Client: The target is riboflavin synthase from Planctomycetia.

Target sequence: MFTGLVESVGQLSAVVEQPPGRRLVIAAPSFRDADPTRDVKLGDSIAINGCCLTVVEIDGDELSFEAGEETLSRTNLGELTAGSTVNLERSLAVGDRMGGHYVTGHVDCVGQLIERVDDPPWANLKFSVPAPFAHQIVAKGSIAVDGISLTVVDVGADYLTVALIPHTLDATTLGGRQVGDRINLETDLLAKYVQRTLQFGNANDQADANKPASPINTPWSPQS

Starting minibinder sequence: QRRRFDFSALVRDPERAREAVAERLATPDGRSLKRRLYAAIMAAMRPGREDLDRRVYDALRVVLAEETGDPGLLEGYYRAQ

The predicted pose of the binder on its target:
């Protein structure tokens, strides 16, 4: 479990084909600070652009991860090459305070940066959203973009917008993103479950929505 | 007042319901509720438990019913099953 508060930007040292997947070797020097209680260990979970992977090898400042075919095809991790930069966040420890929102590290879909308007020191970004996921996103709600917890400004049928403060532009990969770049999206668990829970709250009034309503309501006929 | 979440405007408009929930959770008073809802989700998502989605919904309904003072949220859920 993560918060969407990116701790550092790592850089890929190598991408090694390891059919049916790949081994990602990432330089993460900031994870080797002086506090040994913060040391990364084998088996730890790390969000890489918001995608949760397990540390399988540690060599100095370099951490290795194994990404399977599904992860590579369903996230922007499949595009990574040596020199690529990624957002890194370690998993929450017991007793950690949550900033941001809960981020699972299971990427829902990939969007694309379709518009960037710089308003220094701020920036406004617009991302495309695959149609099945747009209705899980709400204005003023939370979204994880490449593992970065952001507040949604606007959302439409196939897009969302965010406004980036200077810290986010400086401390994450979003400062360097260009139109056309693909980004990982994870919709907020809270938006997924709370809204469905409220709909169940009026489900008996609305449970008959699966039955023919009066003609003035233009009901959907269920398939069975 | 912090125990109340007014559902009356939300019942018949799912998009407005999503916006109103997001607005409420973004307020200073709503941060405590947001934390409680996430804690309920996390407790329900323990490894090795069956029917994870149903358990998450059940846990959220308990928190929301307590916050609003509306036990009908639980009744509506059980009938919809």
């Amino acid at each position: 479990m993560f918060t969407g508060l990116v701790e550092s930007v790592g850089q890929l040292s190598a991408v090694v084909e390891q059919p049916p997947g790949r081994r990602l070797v990432i330089a993460a020097p900031s994870f080797r600070d002086a506090d040994p209680t913060r040391d990364v260990k084998l088996g730890d979970s790390i969000a890489i652009n918001g995608c949760c992977l397990t540390v399988v090898e540690i060599d100095g400042d370099e951490l290795s991860f194994e990404a399977g075919e599904e992860t590579l095809s369903r996230t922007n991790l499949g595009e990574l090459t040596a020199g690529s930069t990624v957002n890194l966040e370690r998993s929450l420890a017991v007793g950690d305070r949550m900033g941001g929102h809960y981020v699972t590290g299971h990427v829902d879909c990939v969007g694309q940066l379709i518009e960037r308007v710089d308003d220094p020191p701020w920036a406004n970004l617009k991302f495309s959203v695959p149609a099945p996921f747009a209705h899980q996103i709400v204005a003023k709600g939370s979204i994880a973009v490449d593992g970065i917890s952001l507040t949604v400004v606007d959302v439409g049928a196939d897009y969302l917008t965010v406004a980036l403060i200077p810290h986010t532009l400086d401390a994450t990969t979003l400062g360097g993103r260009q139109v056309g770049d693909r980004i990982n999206l994870e919709t907020d668990l809270l938006a997924k479950y709370v809204q469905r829970t409220l709909q169940f709250g009026n489900a008996n009034d609305q449970a008959d929505a699966n039955k023919p309503a009066s003609p003035i309501n233009t009901p959907w006929s269920p398939q069975s | 007042q912090r125990r109340r979440f007014d559902f009356s405007a939300l019942v018949r408009d799912p998009e407005r319901a999503r916006e109103a929930v997001a607005e409420r959770l973004a307020t200073p008073d709503g941060r405590s509720l947001k934390r409680r809802l996430y804690a309920a989700i996390m407790a329900a998502m323990r490894p090795g438990r069956e029917d994870l989605d149903r358990r998450v919904y059940d846990a959220l309904r308990v928190v929301l019913a307590e916050e609003t003072g509306d036990p009908g949220l639980l009744e509506g859920y059980y009938r919809a099953q």

Consultant: Every structure and outcome here comes from prediction, and none has been measured.

Client: The first trial makes three swaps in the binder: A22F, Y57L and G72L. A22 touches the target's K140, Y57 lies against its Y193 and hydrogen-bonds to R196, and G72 has no lasting contact.

Consultant: The set is predicted to be advantageous and becomes the parent. The binder repositions, with F22 against the target's V138, G141, L190, A191 and V194. L57 gives up the hydrogen bond but adds target T197, and L72 stays clear. The ring probably covers a nonpolar patch too broad for alanine, though no swap is tested alone.

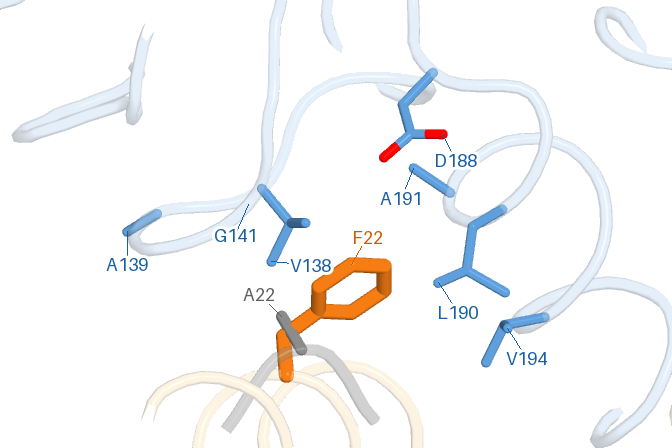
A22F by target V138, L190 and V194, with the old side chain gray, the new one orange and target residues blue. Here and below, any dashes link polar atoms that lie close in one sampled model; the text goes by what most predictions agree on, which may be fewer bonds.

Client: What about E15D with L60A? The binder's E15 grazes target Q195, and its L60 rests on target Y193.

Consultant: The pair is predicted to be damaging, and no reliable binding arrangement emerges. Both side chains get shorter, but I suspect the loss of leucine's nonpolar bulk matters more than the marginal contact at 15.

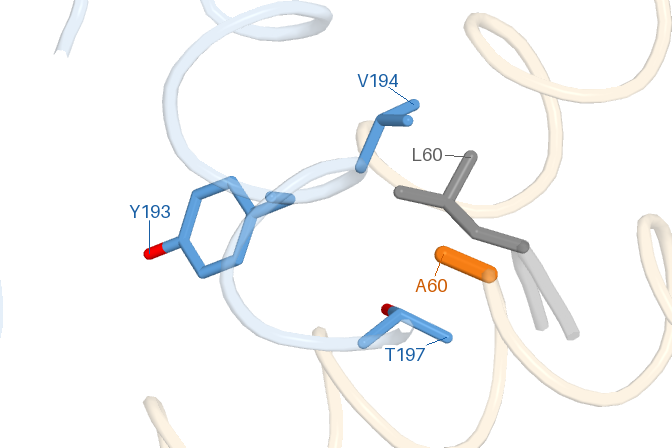
L60A near target Y193, V194 and T197.

Client: Suppose L60A comes with D53R instead. Like L60, the binder's D53 touches target Y193, and it also hydrogen-bonds to it.

Consultant: That is predicted to be severely damaging, again without a dependable placement. Arginine puts a positive charge near the target's R196, and repulsion could explain why this fares worse than the other L60A pairing.

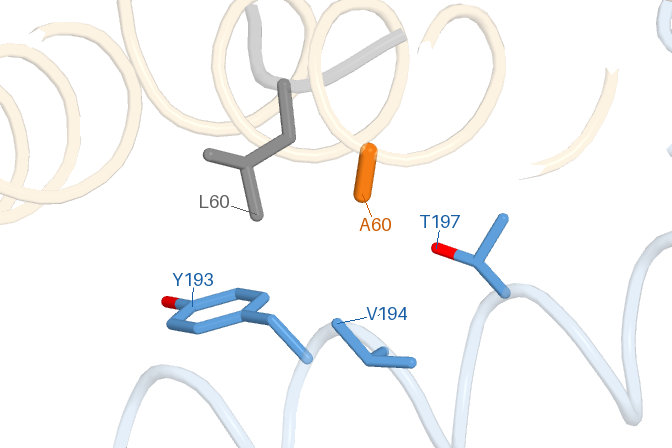
L60A, from the pairing with D53R, beside target Y193, V194 and T197.

Client: And L25W with M42Y? The binder's L25 brushes target L190, while M42 sits against target M1 and Y102.

Consultant: Heavy damage is predicted, and the complex is too uncertain to read. Tryptophan may crowd the edge of the interface, or tyrosine's hydroxyl may lack a partner in a largely nonpolar spot.

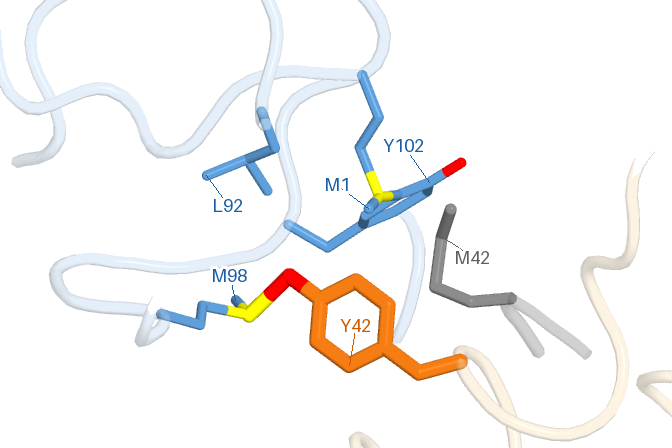
M42Y among target M1, M98 and Y102.

Client: Next is L37V with D53V. The binder's L37 leans on target L190, and D53 has its hydrogen bond to target Y193.

Consultant: These swaps are predicted to be damaging and leave the docking unresolved. Valine cannot form that bond and has less reach than leucine. Its branching near the backbone also suits helices poorly, which could hurt at both sites.

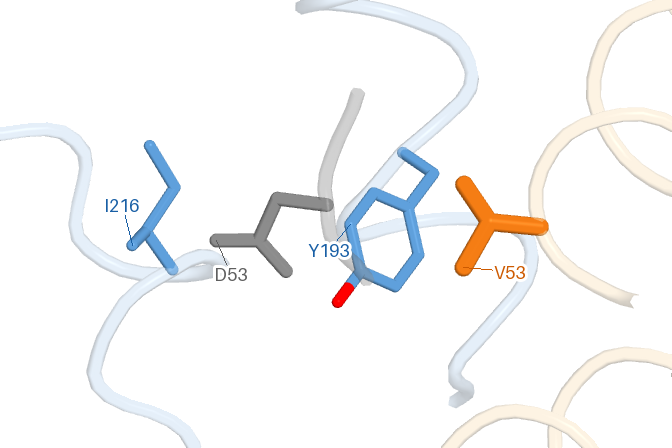
D53V laid onto the parent's pose, near target Y193 and I216.

Client: How do F22S and M45L fare? The binder's F22 covers the target patch around V138, L190 and V194, and M45 touches target L189.

Consultant: They are predicted to be very damaging, with no trustworthy fit. A small polar serine can hardly replace a ring spread over that patch. This agrees with F22 being an anchor, although M45L may contribute.

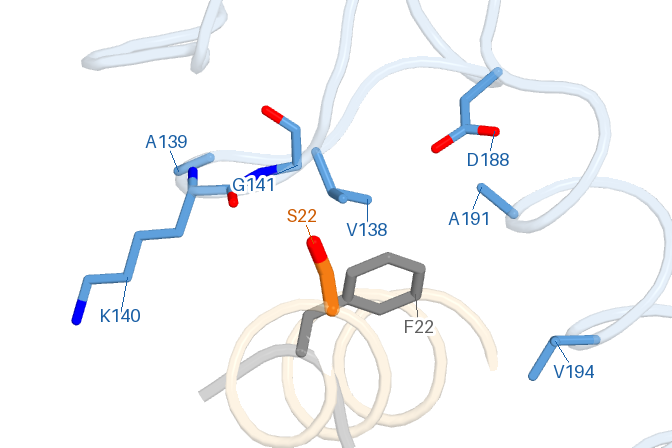
F22S facing target V138, G141, A191 and V194.

Client: What of V11A and R61K? The binder's V11 skims target N202, and R61 lies along target T197 and F200.

Consultant: They are predicted to be tolerated, with essentially no change, so the parent stays. A11 has a backbone hydrogen bond to N202, and K61 keeps both of arginine's partners. Lysine presumably offers a similar long hydrocarbon stem.

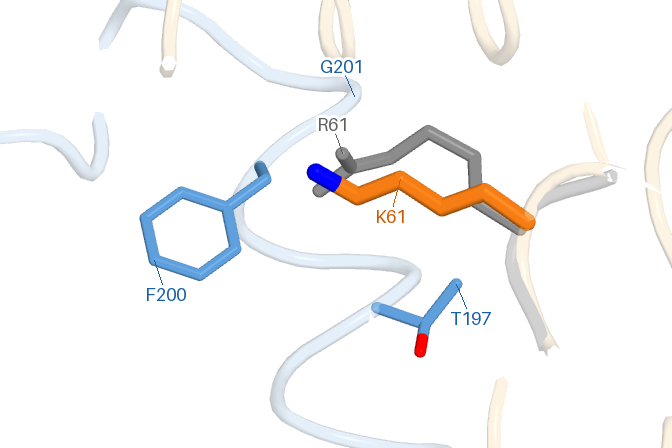
R61K alongside target T197, F200 and G201.

Client: Now take V11W with K34S. The binder's V11 is only just in reach of target N202, as K34 is of target G100 and S142.

Consultant: This combination is predicted to be damaging. W11 meets target D205, and S34 faintly touches target L190. A large ring beside a charged carboxylate probably gains little, but the contacts do not clearly explain the loss.

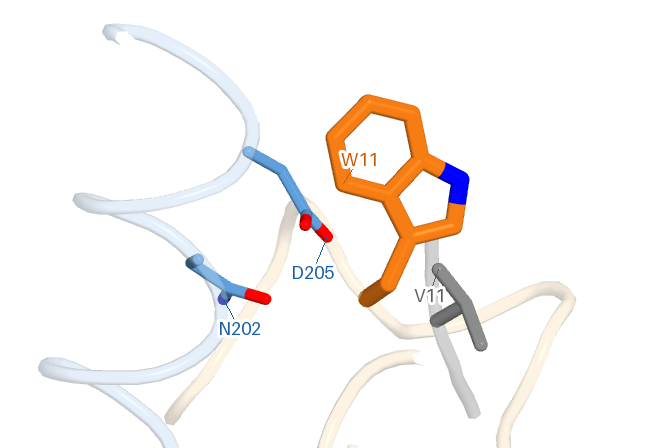
V11W near target N202 and D205.

Client: Then A17E, K34H and L72F? The binder's A17 sits against target L198, K34 has those light contacts with target G100 and S142, and L72 has no steady partner.

Consultant: The trio is predicted to be damaging, and the binder cannot be placed with confidence. A charge against L198 is a plausible cost. Both trials that replace K34 also lose ground, so the lysine may matter more than its contacts suggest.

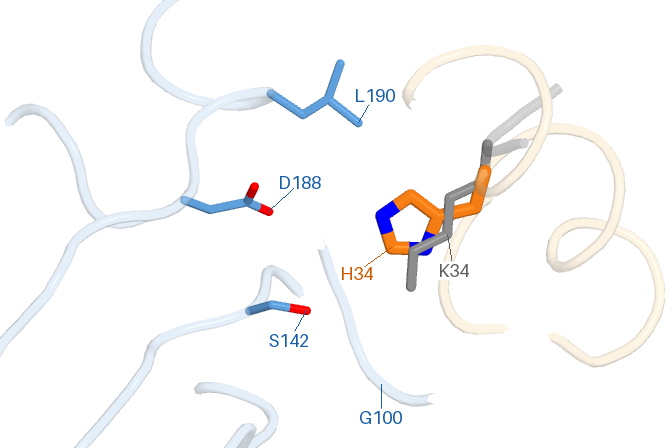
K34H near target G100, S142, D188 and L190.

Client: What happens with L25A and D53L? The binder's L25 is at the fringe of target L190, and D53 is bonded to target Y193.

Consultant: The pair is predicted to be strongly damaging, with no credible complex. Leucine cannot accept the hydrogen bond. Position 25 has now fared badly both larger and smaller, perhaps because it supports the binder's own fold, though each swap there had a companion.

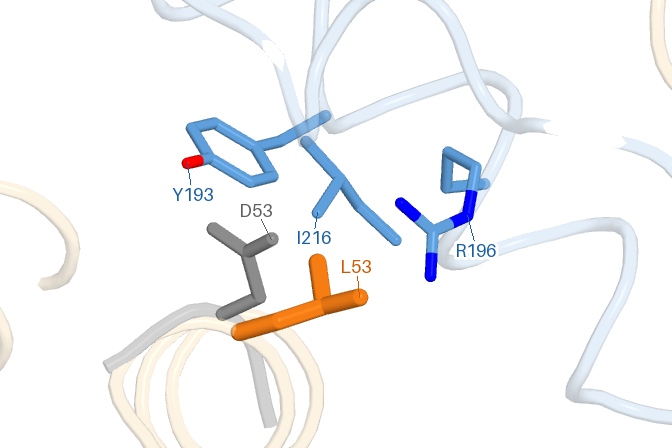
D53L laid onto the parent's pose, near target Y193 and R196.

Client: And D53E with T68A? The binder's D53 again starts with its bond to target Y193, and T68 has no lasting target contact.

Consultant: These are predicted to be highly advantageous, giving a new parent. E53 still touches Y193 and trades the hydrogen bond for a salt bridge with target R196. As the binder resettles, its I41 gains target Y193 and its L60 gains target V194. The extra carbon likely carries the negative charge out to R196, a pairing that arginine, valine and leucine cannot make. Alanine at 68 might also help by steadying its helix.

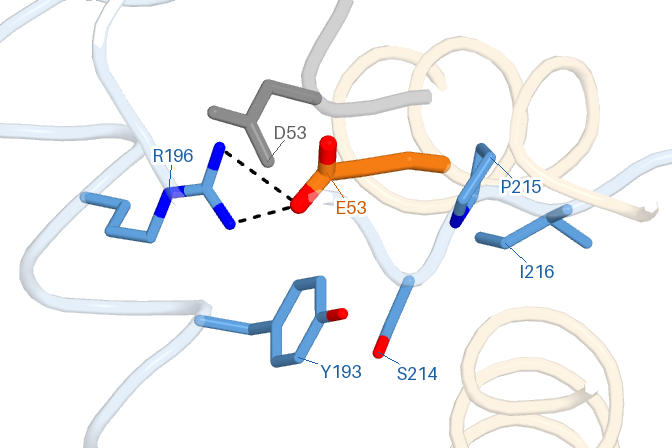
D53E near target Y193 and R196, with the old binder laid onto the new pose.

Client: Consider Y38V and A44V. The binder's Y38 contacts target Y102, D188 and L190, hydrogen-bonding to D188, while A44 grazes target Y193.

Consultant: A large loss is predicted, making this pair very damaging. V38 only brushes target M98, V44 has no steady partner, and the displaced binder loses the contact between its L60 and target V194. Removing both tyrosine's ring and its hydroxyl is the likeliest cause.

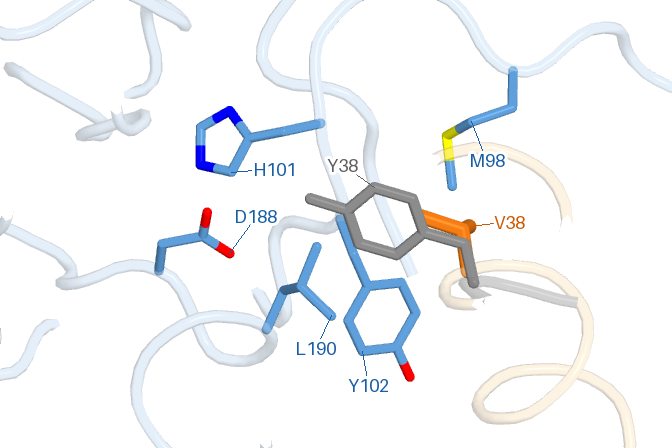
Y38V among target M98, Y102, D188 and L190.

Client: What about R36E, A40V and L52M? The binder's A40 rests on W220 in the target's tail, R36 just reaches it, and L52 has no regular contact.

Consultant: Together they are predicted to be severely damaging. The binder moves, positions 36 and 40 both lose W220, and M52 merely skims target T218. Valine may crowd the tryptophan, or the charge reversal may disturb the binder, but these modest contacts hardly explain so large a drop.

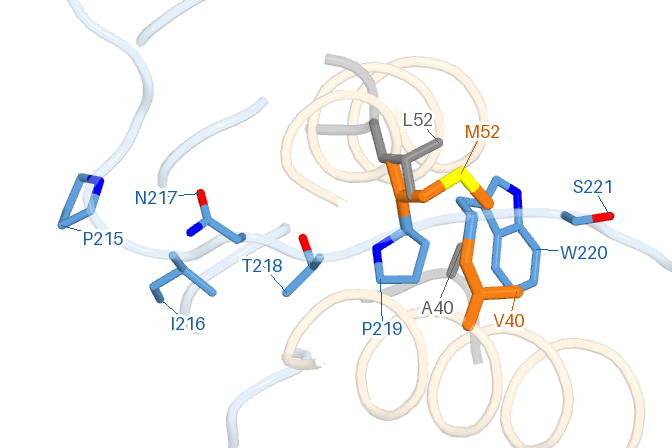
L52M and A40V near target T218, P219 and W220.

Client: How about I41Q with L52R? The binder's I41 nestles against target L189, L190 and Y193, and L52 stays off the target.

Consultant: That is predicted to be damaging. Q41 keeps only L190, R52 finds no partner, and in the altered arrangement the binder's M45 loses target L189. A polar amide probably fits this greasy cluster less well than isoleucine.

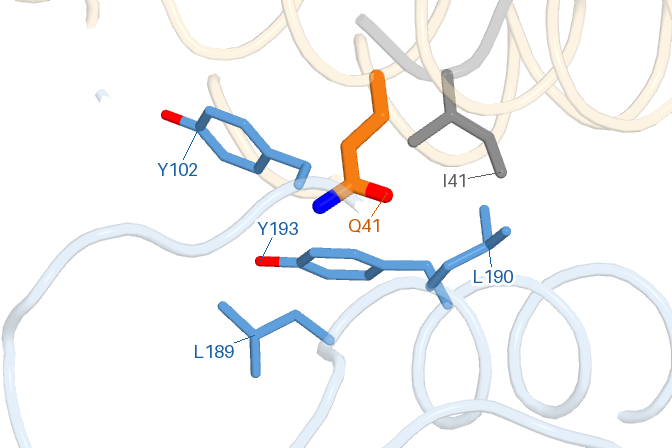
I41Q beside target L189, L190 and Y193.

Client: And R18L with M42F? The binder's R18 touches target H135, V138 and V194 and hydrogen-bonds to Q195. M42 lies against target M1 and Y102.

Consultant: This pair is predicted to be advantageous and is carried forward as the parent. L18 contacts target Q136, V138, A191 and V194, while F42 keeps methionine's partners. The binder adjusts, its A17 reaching target L198 and its V21 reaching target V194, which F22 leaves. Leucine's nonpolar contacts may outweigh the lost bond. Since a ring can fit at 42, the earlier M42Y loss may reflect the hydroxyl or the accompanying L25W.

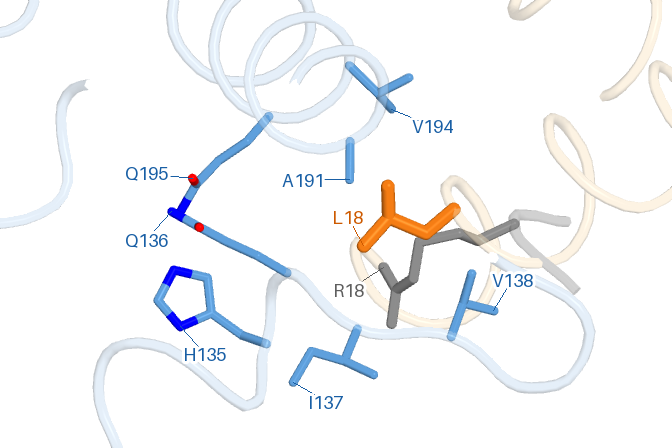
R18L near target Q136, V138, A191 and V194.

Client: Take E23D and L57A. The binder's E23 has no steady contact in this parent, and L57 rests against target T197 and F200.

Consultant: They are predicted to be greatly damaging. D23 stays unengaged, and A57 retains only a trace of contact with T197. The binder slips, separating its F7 from target L198, E53 from target Y193 and L64 from target T197. Leucine's bulk seems to keep this helix seated.

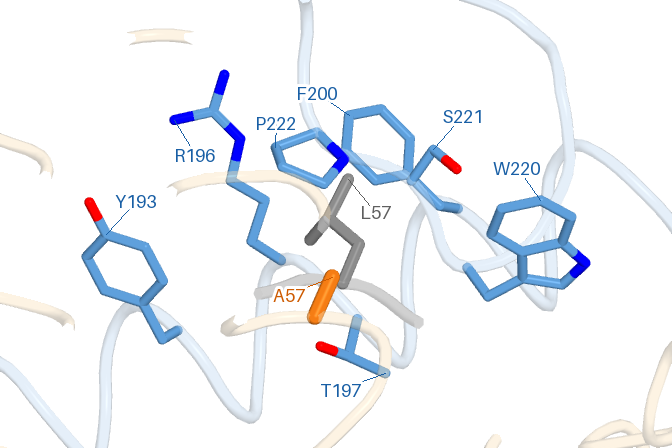
L57A near target Y193, T197 and F200.

Client: What about L10E with R61G? The binder's L10 lightly touches target L198, and R61 lightly touches target T197 and F200.

Consultant: Severe damage is predicted here. The binder shifts, E10 loses its contact, and G61 only grazes T197. So little contact is lost that the binder's fold may be responsible: glycine weakens helices, unlike the tolerated lysine, and glutamate replaces a nonpolar side chain.

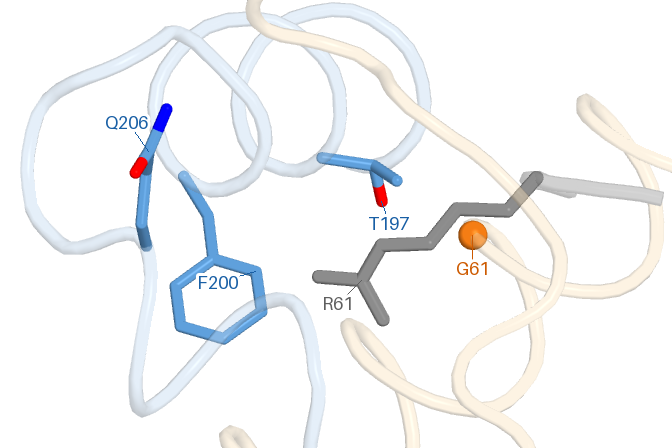
R61G near target T197, F200 and Q206.

Client: Which design is best overall?

Consultant: The current parent, carrying R18L, A22F, M42F, D53E, Y57L, T68A and G72L. It is predicted to bind far better than the start, with a confidently modelled interface.

Final sequence: QRRRFDFSALVRDPERALEAVFERLATPDGRSLKRRLYAAIFAAMRPGREDLERRVLDALRVVLAEEAGDPLLLEGYYRAQ

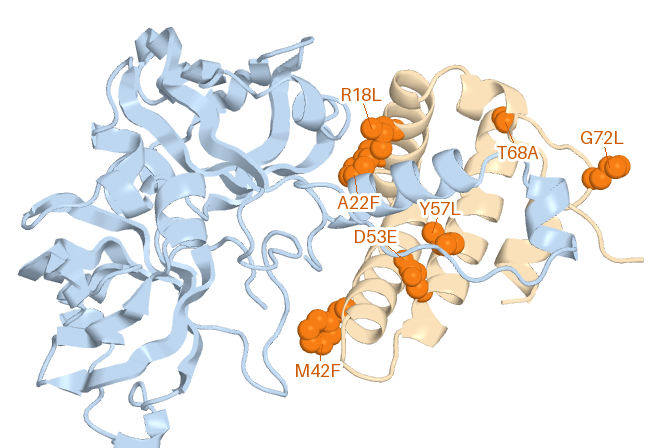
The whole final complex, with the target pale blue, the binder pale orange and side chains that differ from the start as orange spheres.

Client: So what does this target want from a binder?

Consultant: The predictions favor nonpolar cover along the target's helix from L189 to F200 and over nearby V138. On the binder, that means leucine at 18 and phenylalanine at 22 near V138, leucine at 37 and isoleucine at 41 against L190, and full-sized leucines at 57 and 60 along T197. Phenylalanine at 42 suits the target's M1 and Y102.

Two polar links complete the modelled interface: the binder's Y38 hydrogen-bonds to target D188, and its E53 pairs with target R196. Binder position 61 accepts arginine or lysine.

The predictions disfavor shrinking binder residues 22, 38, 57 or 60, making 41 polar, removing the negative charge at 53, and putting glycine in the helix at 61. Because every trial combines swaps, each of these preferences remains an inference.